Fitting an Antibody Fv to a MOSC Domain

A lone phenylalanine is the only aromatic residue at this site on a MOSC domain-containing protein from Eubacteriales. Around it lie strands bearing aliphatic, polar and lysine side chains, and loops carrying several acids. All structures and binding changes described here come from computation, not from experiment.

The target sequence is MWIVQGISKKKDDVWKNHQEIFLQTSKDENISLITSKGYDSLTQDIIKGFCHFKFKANFVIKGIDLEKITINTLLTIGDAVIKITEIEKKCHQQCPAFTKNHSCTLGQQIFFGKVVQEGLVKKGAKVNI

The starting Fv, our first lead, is VH: DVQLQESGPSLVKPSQTLSLTCSVTGDSLHSKHVSWIRKFPGNRLEYMGYVTASGYTKYNPSLKSRISITRDTSKNQYYLDLNSVTTEDTATYYCANGVLFYWGQGTLVTVSA VL: DIVLTQSPATLSVTPGNSVSLSCRASQSIDDHLHWYQQKSHESPRLLIKFANILDSGIPSRFSGSGSGTDFTLSINSVETEDFGMYFCQQFYSSNRTFGGGTKLEIK

In silico complex, binder last:
């Protein structure tokens, strides 16, 4: 099943981990999400690019089937609903991870959305479409 | 699909509490978040508030002192209580899922002496 | 809070002609607007999600456009079953609001 594995949010230029957050429609306009596979890649990839150093996820989602996620998918996450606005983060051509072996696959594990139904999200919450 | 159905009295006297039940059936990932909306004579719609599966509530400020929205997750039922009603509370009351994609059929409640 | 102003209040049209219904928000609401149809003695029926996404099962003669403060629902070649009330609804704030409605009626 699809489960919230991790929650983080930036406040005062500092990212902090949380056990829960309350998502709001007017304030949470650009929610970042990453699969568990992508999250492991952030620290474990040998060749690291800009995304490895700069990208921070609001949510790490365990078990998610990316084939089911498209633009405008409504993702229920805890009590909240997020509309997916972007799938696959695109890398810059000058990214250090963009080498002869070439496509940085980390971006395929990253997606974004905006909150369309506010609500509480806890670690361990179910995620559904 | 989700089905929502309102039930309760069709007539309530002024100063009493209007109490309605929303029964939710069907497979819906959004059914755990229920909103109440009412339509006045003259076709004006008013959002009243919602309750989430975790029990968090948010109410229209104009109703804040009189409204209570609760739920019983074991019965998949959601409740609206509106205290101290007047004839101005005469309306058709709807429940809907949190994103307002699925609405109940509505129930007319008349407040009259 | 966020006021939605729909115009016109009543729109008379001969079947087969096309119409546009306006919804103006008192502040920017991005694309956080839905359109509903409501016929006499029925519940509201969702037509357009997020300003421009047609809901499943809604005829393609319906379309939505706009973002920010100005939104339009268009109906190409109005059919007799399209007559009724049309409402816009914002969900940008938790205190959701509806427009006053546009009545679409036979000319």
């Amino acid at each position: 099943m699809w489960i919230v594995q991790g929650i983080s949010k930036k406040k005062d230029d500092v990212w902090k981990n949380h056990q829960e957050i309350f998502l709001q429609t007017s304030k949470d306009e650009n929610i970042s999400l990453i699969t568990s596979k992508g999250y492991d890649s952030l620290t474990q990839d040998i060749i690291k690019g800009f995304c490895h150093f700069k990208f921070k996820a609001n949510f790490v989602i365990k078990g998610i089937d990316l084939e089911k996620i498209t633009i405008n998918t409504l993702l229920t996450i805890g009590d909240a609903v997020i509309k997916i606005t972007e799938i696959e983060k695109k890398c810059h051509q000058q990214c250090p991870a963009f080498t002869k072996n070439h496509s940085c696959t980390l971006g395929q594990q990253i997606f974004f959305g905006k909150v369309v139904q506010e609500g509480l999200v806890k670690k361990g919450a179910k995620v559904n479409i | 699909d989700v089905q929502l159905q309102e039930s309760g009295p069709s007539l309530v006297k002024p100063s009493q509490t209007l109490s309605l039940t929303c029964s939710v059936t069907g497979d819906s990932l959004h059914s755990k978040h229920v909103s109440w909306i009412r339509k006045f004579p003259g076709n004006r719609l008013e959002y009243m508030g919602y309750v989430t599966a975790s029990g968090y509530t948010k109410y229209n400020p104009s109703l804040k002192s009189r409204i209570s929205i609760t739920r019983d997750t074991s019965k998949n039922q959601y409740y609206l209580d509106l205290n101290s009603v007047t004839t101005e509370d005469t309306a058709t009351y709807y429940c809907a899922n949190g994103v307002l994609f699925y609405w109940g059929q509505g129930t007319l409640v008349t407040v009259s002496a | 809070d966020i006021v939605l102003t729909q115009s016109p209040a009543t729109l008379s049209v001969t079947p087969g002609n096309s119409v546009s219904l306006s919804c103006r928000a008192s502040q920017s609401i991005d694309d956080h607007l839905h359109w509903y149809q409501q016929k006499s003695h029925e519940s509201p029926r969702l037509l357009i999600k997020f300003a421009n996404i047609l809901d499943s099962g809604i005829p393609s003669r319906f379309s939505g456009s706009g973002s920010g403060t100005d939104f339009t629902l268009s109906i190409n070649s109005v059919e007799t079953e399209d007559f009724g009330m049309y409402f816009c609804q914002q969900f940008y704030s938790s205190n959701r609001t509806f427009g006053g409605g546009t009545k679409l009626e036979i000319k």

Numbering runs sequentially along each chain. Binder residues are marked heavy-chain or light-chain, and all others belong to the target.

1. What does heavy-chain Y50->F do in CDR-H2? It scores about level with the starting design. The ring still rests against E118 but loses its hydrogen bond to that acid, while heavy-chain H30 gains contact with L74 and heavy-chain S31 bonds to Q117. The hydroxyl appears dispensable, or these gains offset its loss. The tyrosine stays.

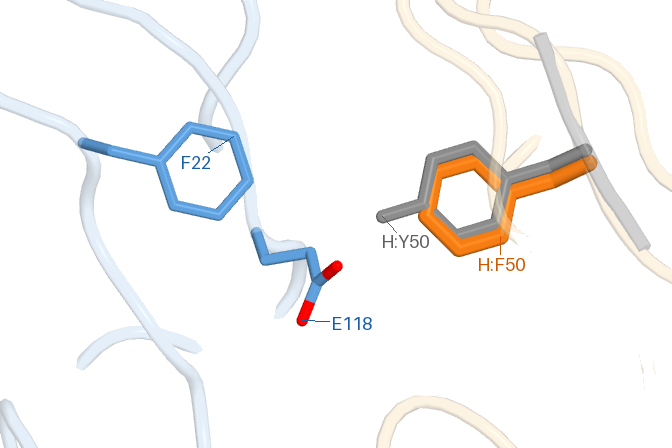
Heavy-chain Y50->F beside F22 and E118, with the old side chain gray, the new one orange and target residues blue. Dashes in these pictures mark polar contacts in a single prediction; the text follows the consensus of the predictions, so the two can differ.

2. How does heavy-chain Y56->M/F101->Y fare? It scores far below the current lead and is dropped. The original rings lie against F22 and L74, respectively, but the mutant cannot be placed on the target with confidence. Losing an aromatic pairing or bringing a hydroxyl near leucine could be costly, though neither explanation is isolated.

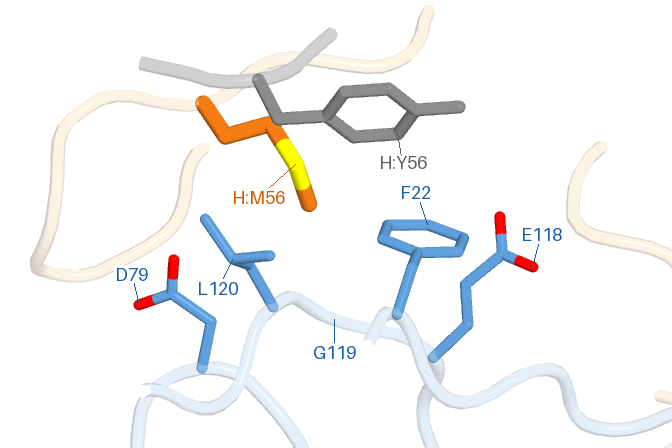
Heavy-chain Y56->M with F22, D79, E118, G119 and L120.

3. What follows from heavy-chain V99->I/light-chain Y92->V? The pair is computed to be roughly neutral. In CDR-H3, isoleucine trades valine's contact with V81 for packing and a backbone hydrogen bond at Q117, which heavy-chain S31 also bonds. In CDR-L3, valine only grazes T25 and S26, where tyrosine had a backbone hydrogen bond and packing, respectively. Gains and losses may cancel, and neither mutation is kept.

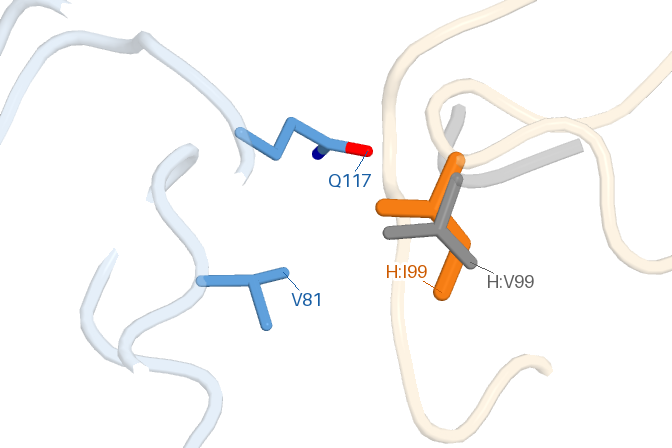
Heavy-chain V99->I with V81 and Q117.

4. And light-chain D31->I/F50->N/S94->T? This mutant is computed to be strongly unfavorable, has no reliable pose, and is discarded. In the current lead, the aspartate forms salt bridges with K83 and K114, the phenylalanine covers L74, K83 and V116, and the serine skims E118. Removing both the charge facing the lysines and the ring over the hydrophobic patch plausibly explains the fall, but the blame cannot be divided.

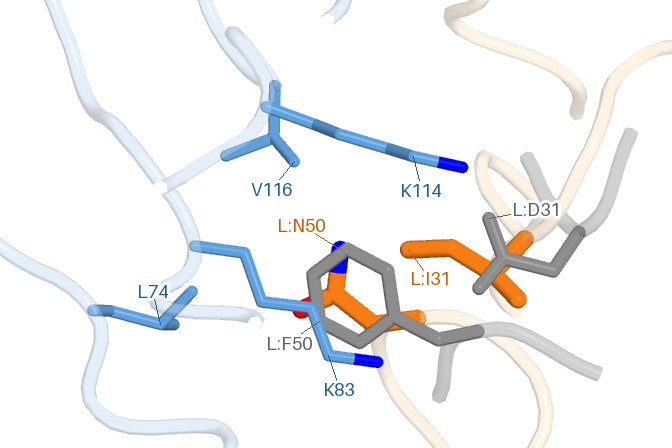
Light-chain F50->N/D31->I with L74, K83, K114 and V116.

5. What happens with light-chain H32->N in CDR-L1? It scores above the starting design and becomes the current lead. Histidine leans on K114, whereas asparagine hydrogen-bonds to it. An amide is a natural partner for a lysine, though the benefit could also come from removing a bulky ring.

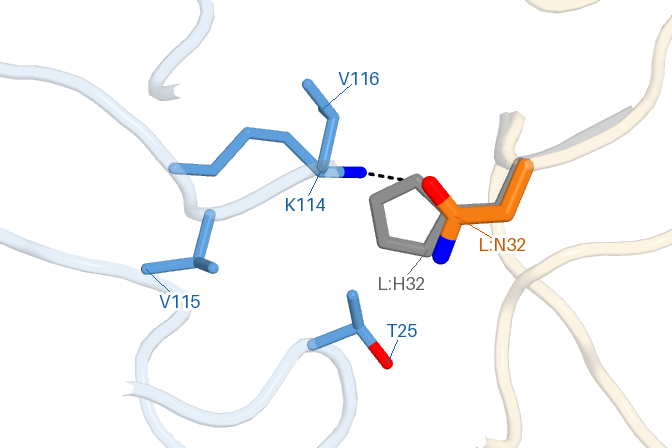
Light-chain H32->N with T25, K114, V115 and V116.

6. How does heavy-chain H33->S compare? The computed result is essentially unchanged, so the current lead stands. This CDR-H1 histidine packs against D79 and Q117, hydrogen-bonding to the backbone of the former and also to the latter. Serine hardly reaches either, which suggests that these contacts bring little net benefit.

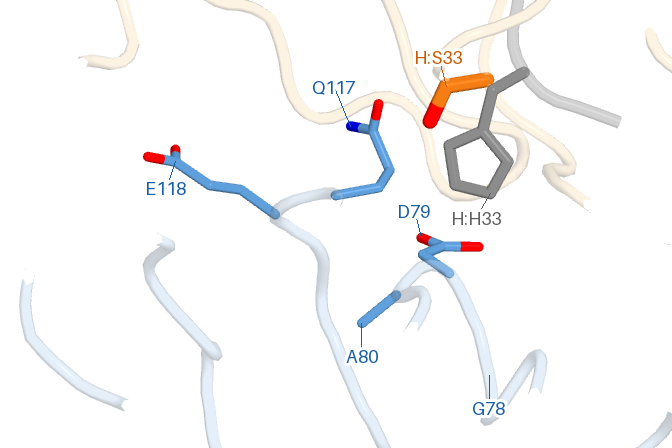
Heavy-chain H33->S with G78, D79, A80, Q117 and E118.

7. Where does heavy-chain Y50->E/T52->I land? It scores far below the current lead and is set aside. Tyrosine and threonine pack against and hydrogen-bond to E118 and D79, respectively. Glutamate finds no stable partner, and isoleucine merely brushes F22, D79 and L120. This acidic edge may repel the new charge, and isoleucine has no hydroxyl to offer it; either could matter.

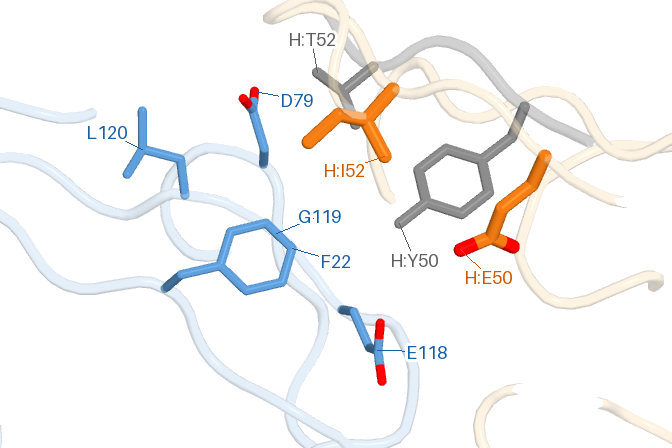
Heavy-chain T52->I/Y50->E with F22, D79, E118, G119 and L120.

8. What of heavy-chain A53->P/V99->L/light-chain I53->L? The combination is computed to be favorable, and all three mutations enter the current lead. Heavy-chain V99, which in the preceding lead packs and makes a backbone hydrogen bond at Q117, gives way to a leucine spanning V81, V116 and Q117. Proline grazes D79 as alanine did, light-chain L53 keeps the contact with N72, and heavy-chain T52 stops packing on D79. Broader hydrophobic coverage is a plausible cause, but no mutation is tested alone.

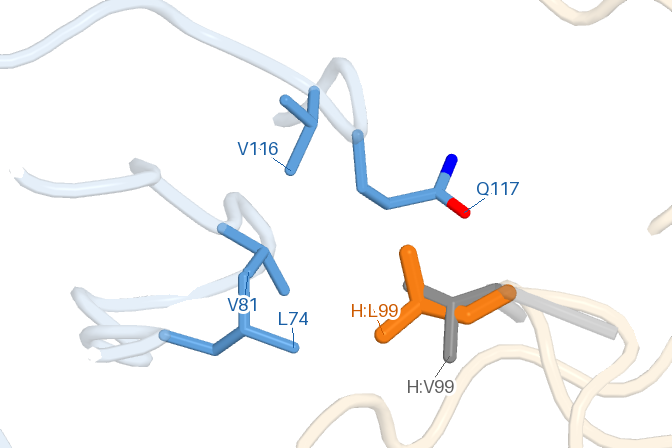
Heavy-chain V99->L with L74, V81, V116 and Q117.

9. What comes of heavy-chain S54->G/light-chain D31->N/S94->R? The mutant is computed to be highly unfavorable and is not kept. Glycine loses serine's hydrogen bond to D79, and asparagine replaces the salt bridges to K83 and K114 with a hydrogen bond to K114. Heavy-chain H30 also leaves L74. Arginine gains packing and a salt bridge at E118, which heavy-chain H33 now touches, and light-chain D30 escapes the like charge of E29, yet these gains evidently fall short. As in mutant 4, a large drop accompanies the loss of light-chain D31, suggesting that its charge matters without proving it.

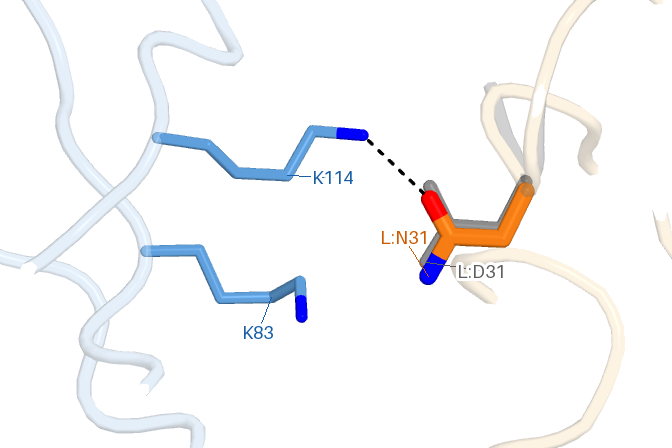
Light-chain D31->N with K83 and K114.

10. What is the effect of heavy-chain Y56->I? It scores about even with the current lead, which is retained. Tyrosine lies against F22, while isoleucine settles on L120 instead; heavy-chain H33 gains packing on D79, and light-chain S94 bonds to E118. An aromatic pairing thus seems optional, so its loss alone is unlikely to explain mutant 2.

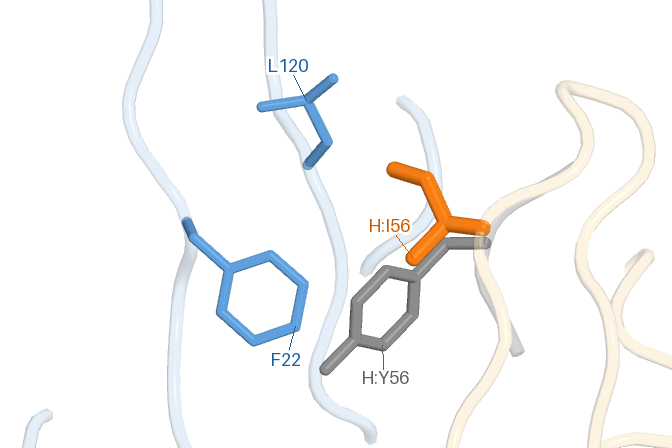
Heavy-chain Y56->I with F22 and L120.

11. How about heavy-chain H30->W/L99->W/light-chain R96->S? This mutant scores far below the current lead and goes no further. Heavy-chain W30 abandons L74 and a backbone hydrogen bond with T76 for K126, while heavy-chain W99 meets the same residues as leucine did. Serine loses arginine's faint contact with Q117. Heavy-chain H33 and T52 gain contacts with D79, but heavy-chain Y50 stops packing on E118, and light-chain N32 and F91 let go of K114 and V116. The bulky rings may be shifting the whole fit, although the lost arginine could also contribute.

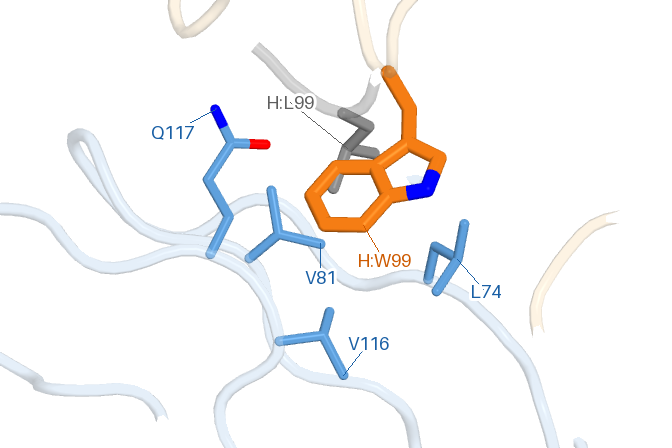
Heavy-chain L99->W with L74, V81, V116 and Q117.

12. What does heavy-chain F101->I/light-chain Y92->V bring? It is computed to be unfavorable, and both rings stay. Isoleucine scarcely reaches L74, which phenylalanine covered. Valine keeps the backbone hydrogen bond to T25 but loses S26, and light-chain F91 comes off V116. Since the same valine was tolerated in mutant 3, suspicion falls on the heavy-chain mutation, though the backgrounds differ.

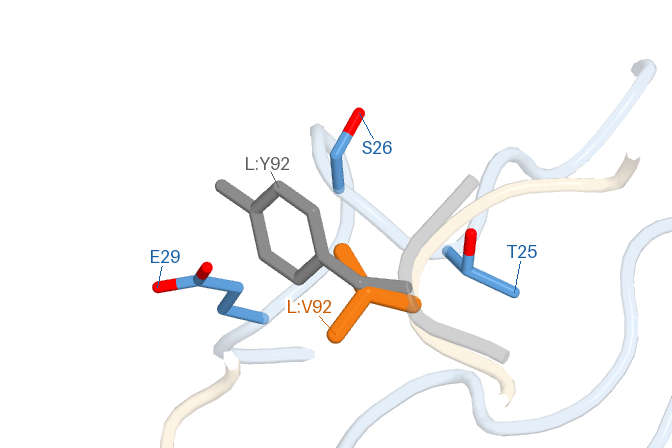
Light-chain Y92->V with T25, S26 and E29.

13. What is the result of heavy-chain H33->S/light-chain F91->G? The pair scores above the current lead and replaces it. Serine gives up histidine's hydrogen bonds to Q117 and the backbone of D79 and E118, and glycine only skims T25 and V116, where phenylalanine pressed on V116. Heavy-chain Y50 also loses its packing on E118, and light-chain N32 its bond to K114. In return, heavy-chain T52 bonds to D79 and joins heavy-chain P53 in packing against it. Less bulk may let CDR-H2 seat more closely. The serine alone was neutral on an earlier lead, which points tentatively to the glycine or the combination.

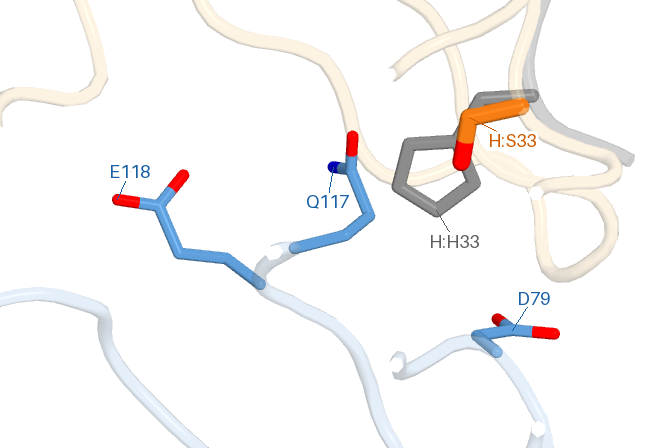
Heavy-chain H33->S with D79, Q117 and E118.

14. How does heavy-chain S31->I/S54->N turn out? It scores below the current lead and is left behind. Isoleucine loses serine's slight contact with V81 and Q117. Asparagine packs against D79 and still hydrogen-bonds to it, but the backbone hydrogen bond that serine made is gone. At Q117, heavy-chain L99 gains a backbone bond while light-chain R96 loses its hydrogen bond. Small polar residues may fit these positions better, though the two effects are not separated.

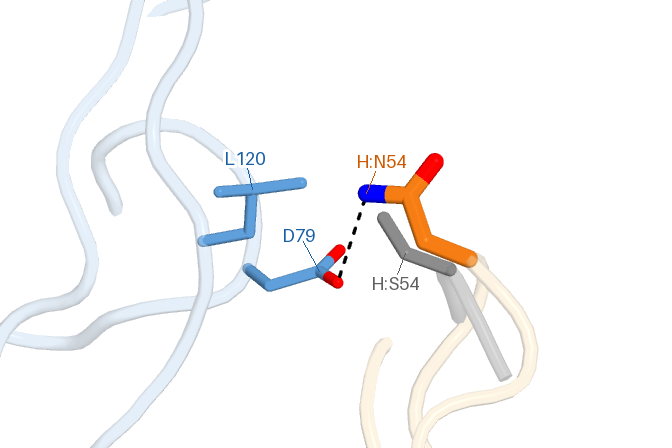
Heavy-chain S54->N with D79 and L120.

15. What about light-chain N32->I? The computed outcome is close to neutral, and asparagine remains. In the current lead it only brushes V116, whereas isoleucine lies against K114. A hydrogen bond from this position therefore seems unnecessary in this background, and the gain in mutant 5 may partly reflect removal of the histidine.

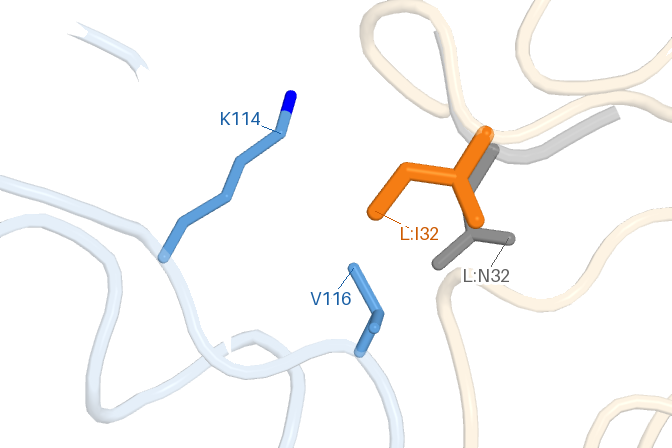
Light-chain N32->I with K114 and V116.

The best design is mutant 13, which carries heavy-chain H33->S/A53->P/V99->L and light-chain H32->N/I53->L/F91->G. It scores far above the start, and its predicted interface is confident.

Its sequence is VH: DVQLQESGPSLVKPSQTLSLTCSVTGDSLHSKSVSWIRKFPGNRLEYMGYVTPSGYTKYNPSLKSRISITRDTSKNQYYLDLNSVTTEDTATYYCANGLLFYWGQGTLVTVSA VL: DIVLTQSPATLSVTPGNSVSLSCRASQSIDDNLHWYQQKSHESPRLLIKFANLLDSGIPSRFSGSGSGTDFTLSINSVETEDFGMYFCQQGYSSNRTFGGGTKLEIK

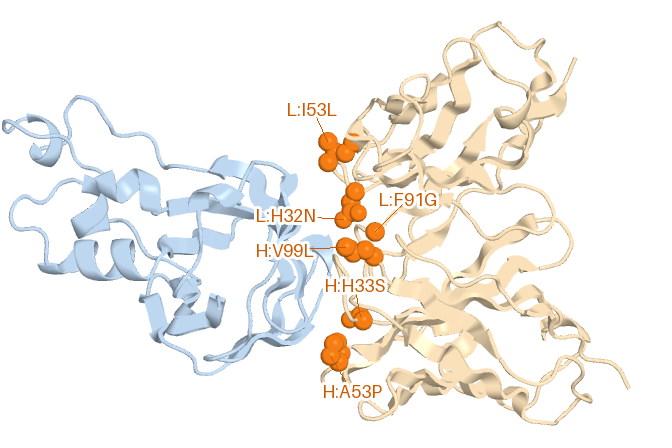
The final complex, with the target pale blue, the binder pale orange and side chains that differ from the start as orange spheres.

So what does this target want? The predictions favor an acid at light-chain 31 facing K83 and K114, and an aromatic at light-chain 50 across L74, K83 and V116. They favor a medium aliphatic side chain at heavy-chain 99 against V116 and Q117, and small hydroxyl residues at heavy-chain 52 and 54 that bond to D79, with proline between them. Heavy-chain H30 at L74 and T76, light-chain L53 at N72, light-chain Y92 at T25 and S26, and light-chain R96 at Q117 add support.

There is latitude at heavy-chain 50, where either tyrosine or phenylalanine suits E118, at heavy-chain 56, which accepts tyrosine or isoleucine, and at light-chain 32, which accepts asparagine or isoleucine. Small residues at heavy-chain 33 and light-chain 91 are favored together, despite their sparse contacts.

The predictions argue against neutralizing light-chain D31, placing an acid opposite E118, putting tryptophans at heavy-chain 30 and 99, or replacing heavy-chain F101, even though that ring is not among the final design's clear contacts. Each of these warnings comes from combined mutations, so it is firmer for the combination than for any single residue.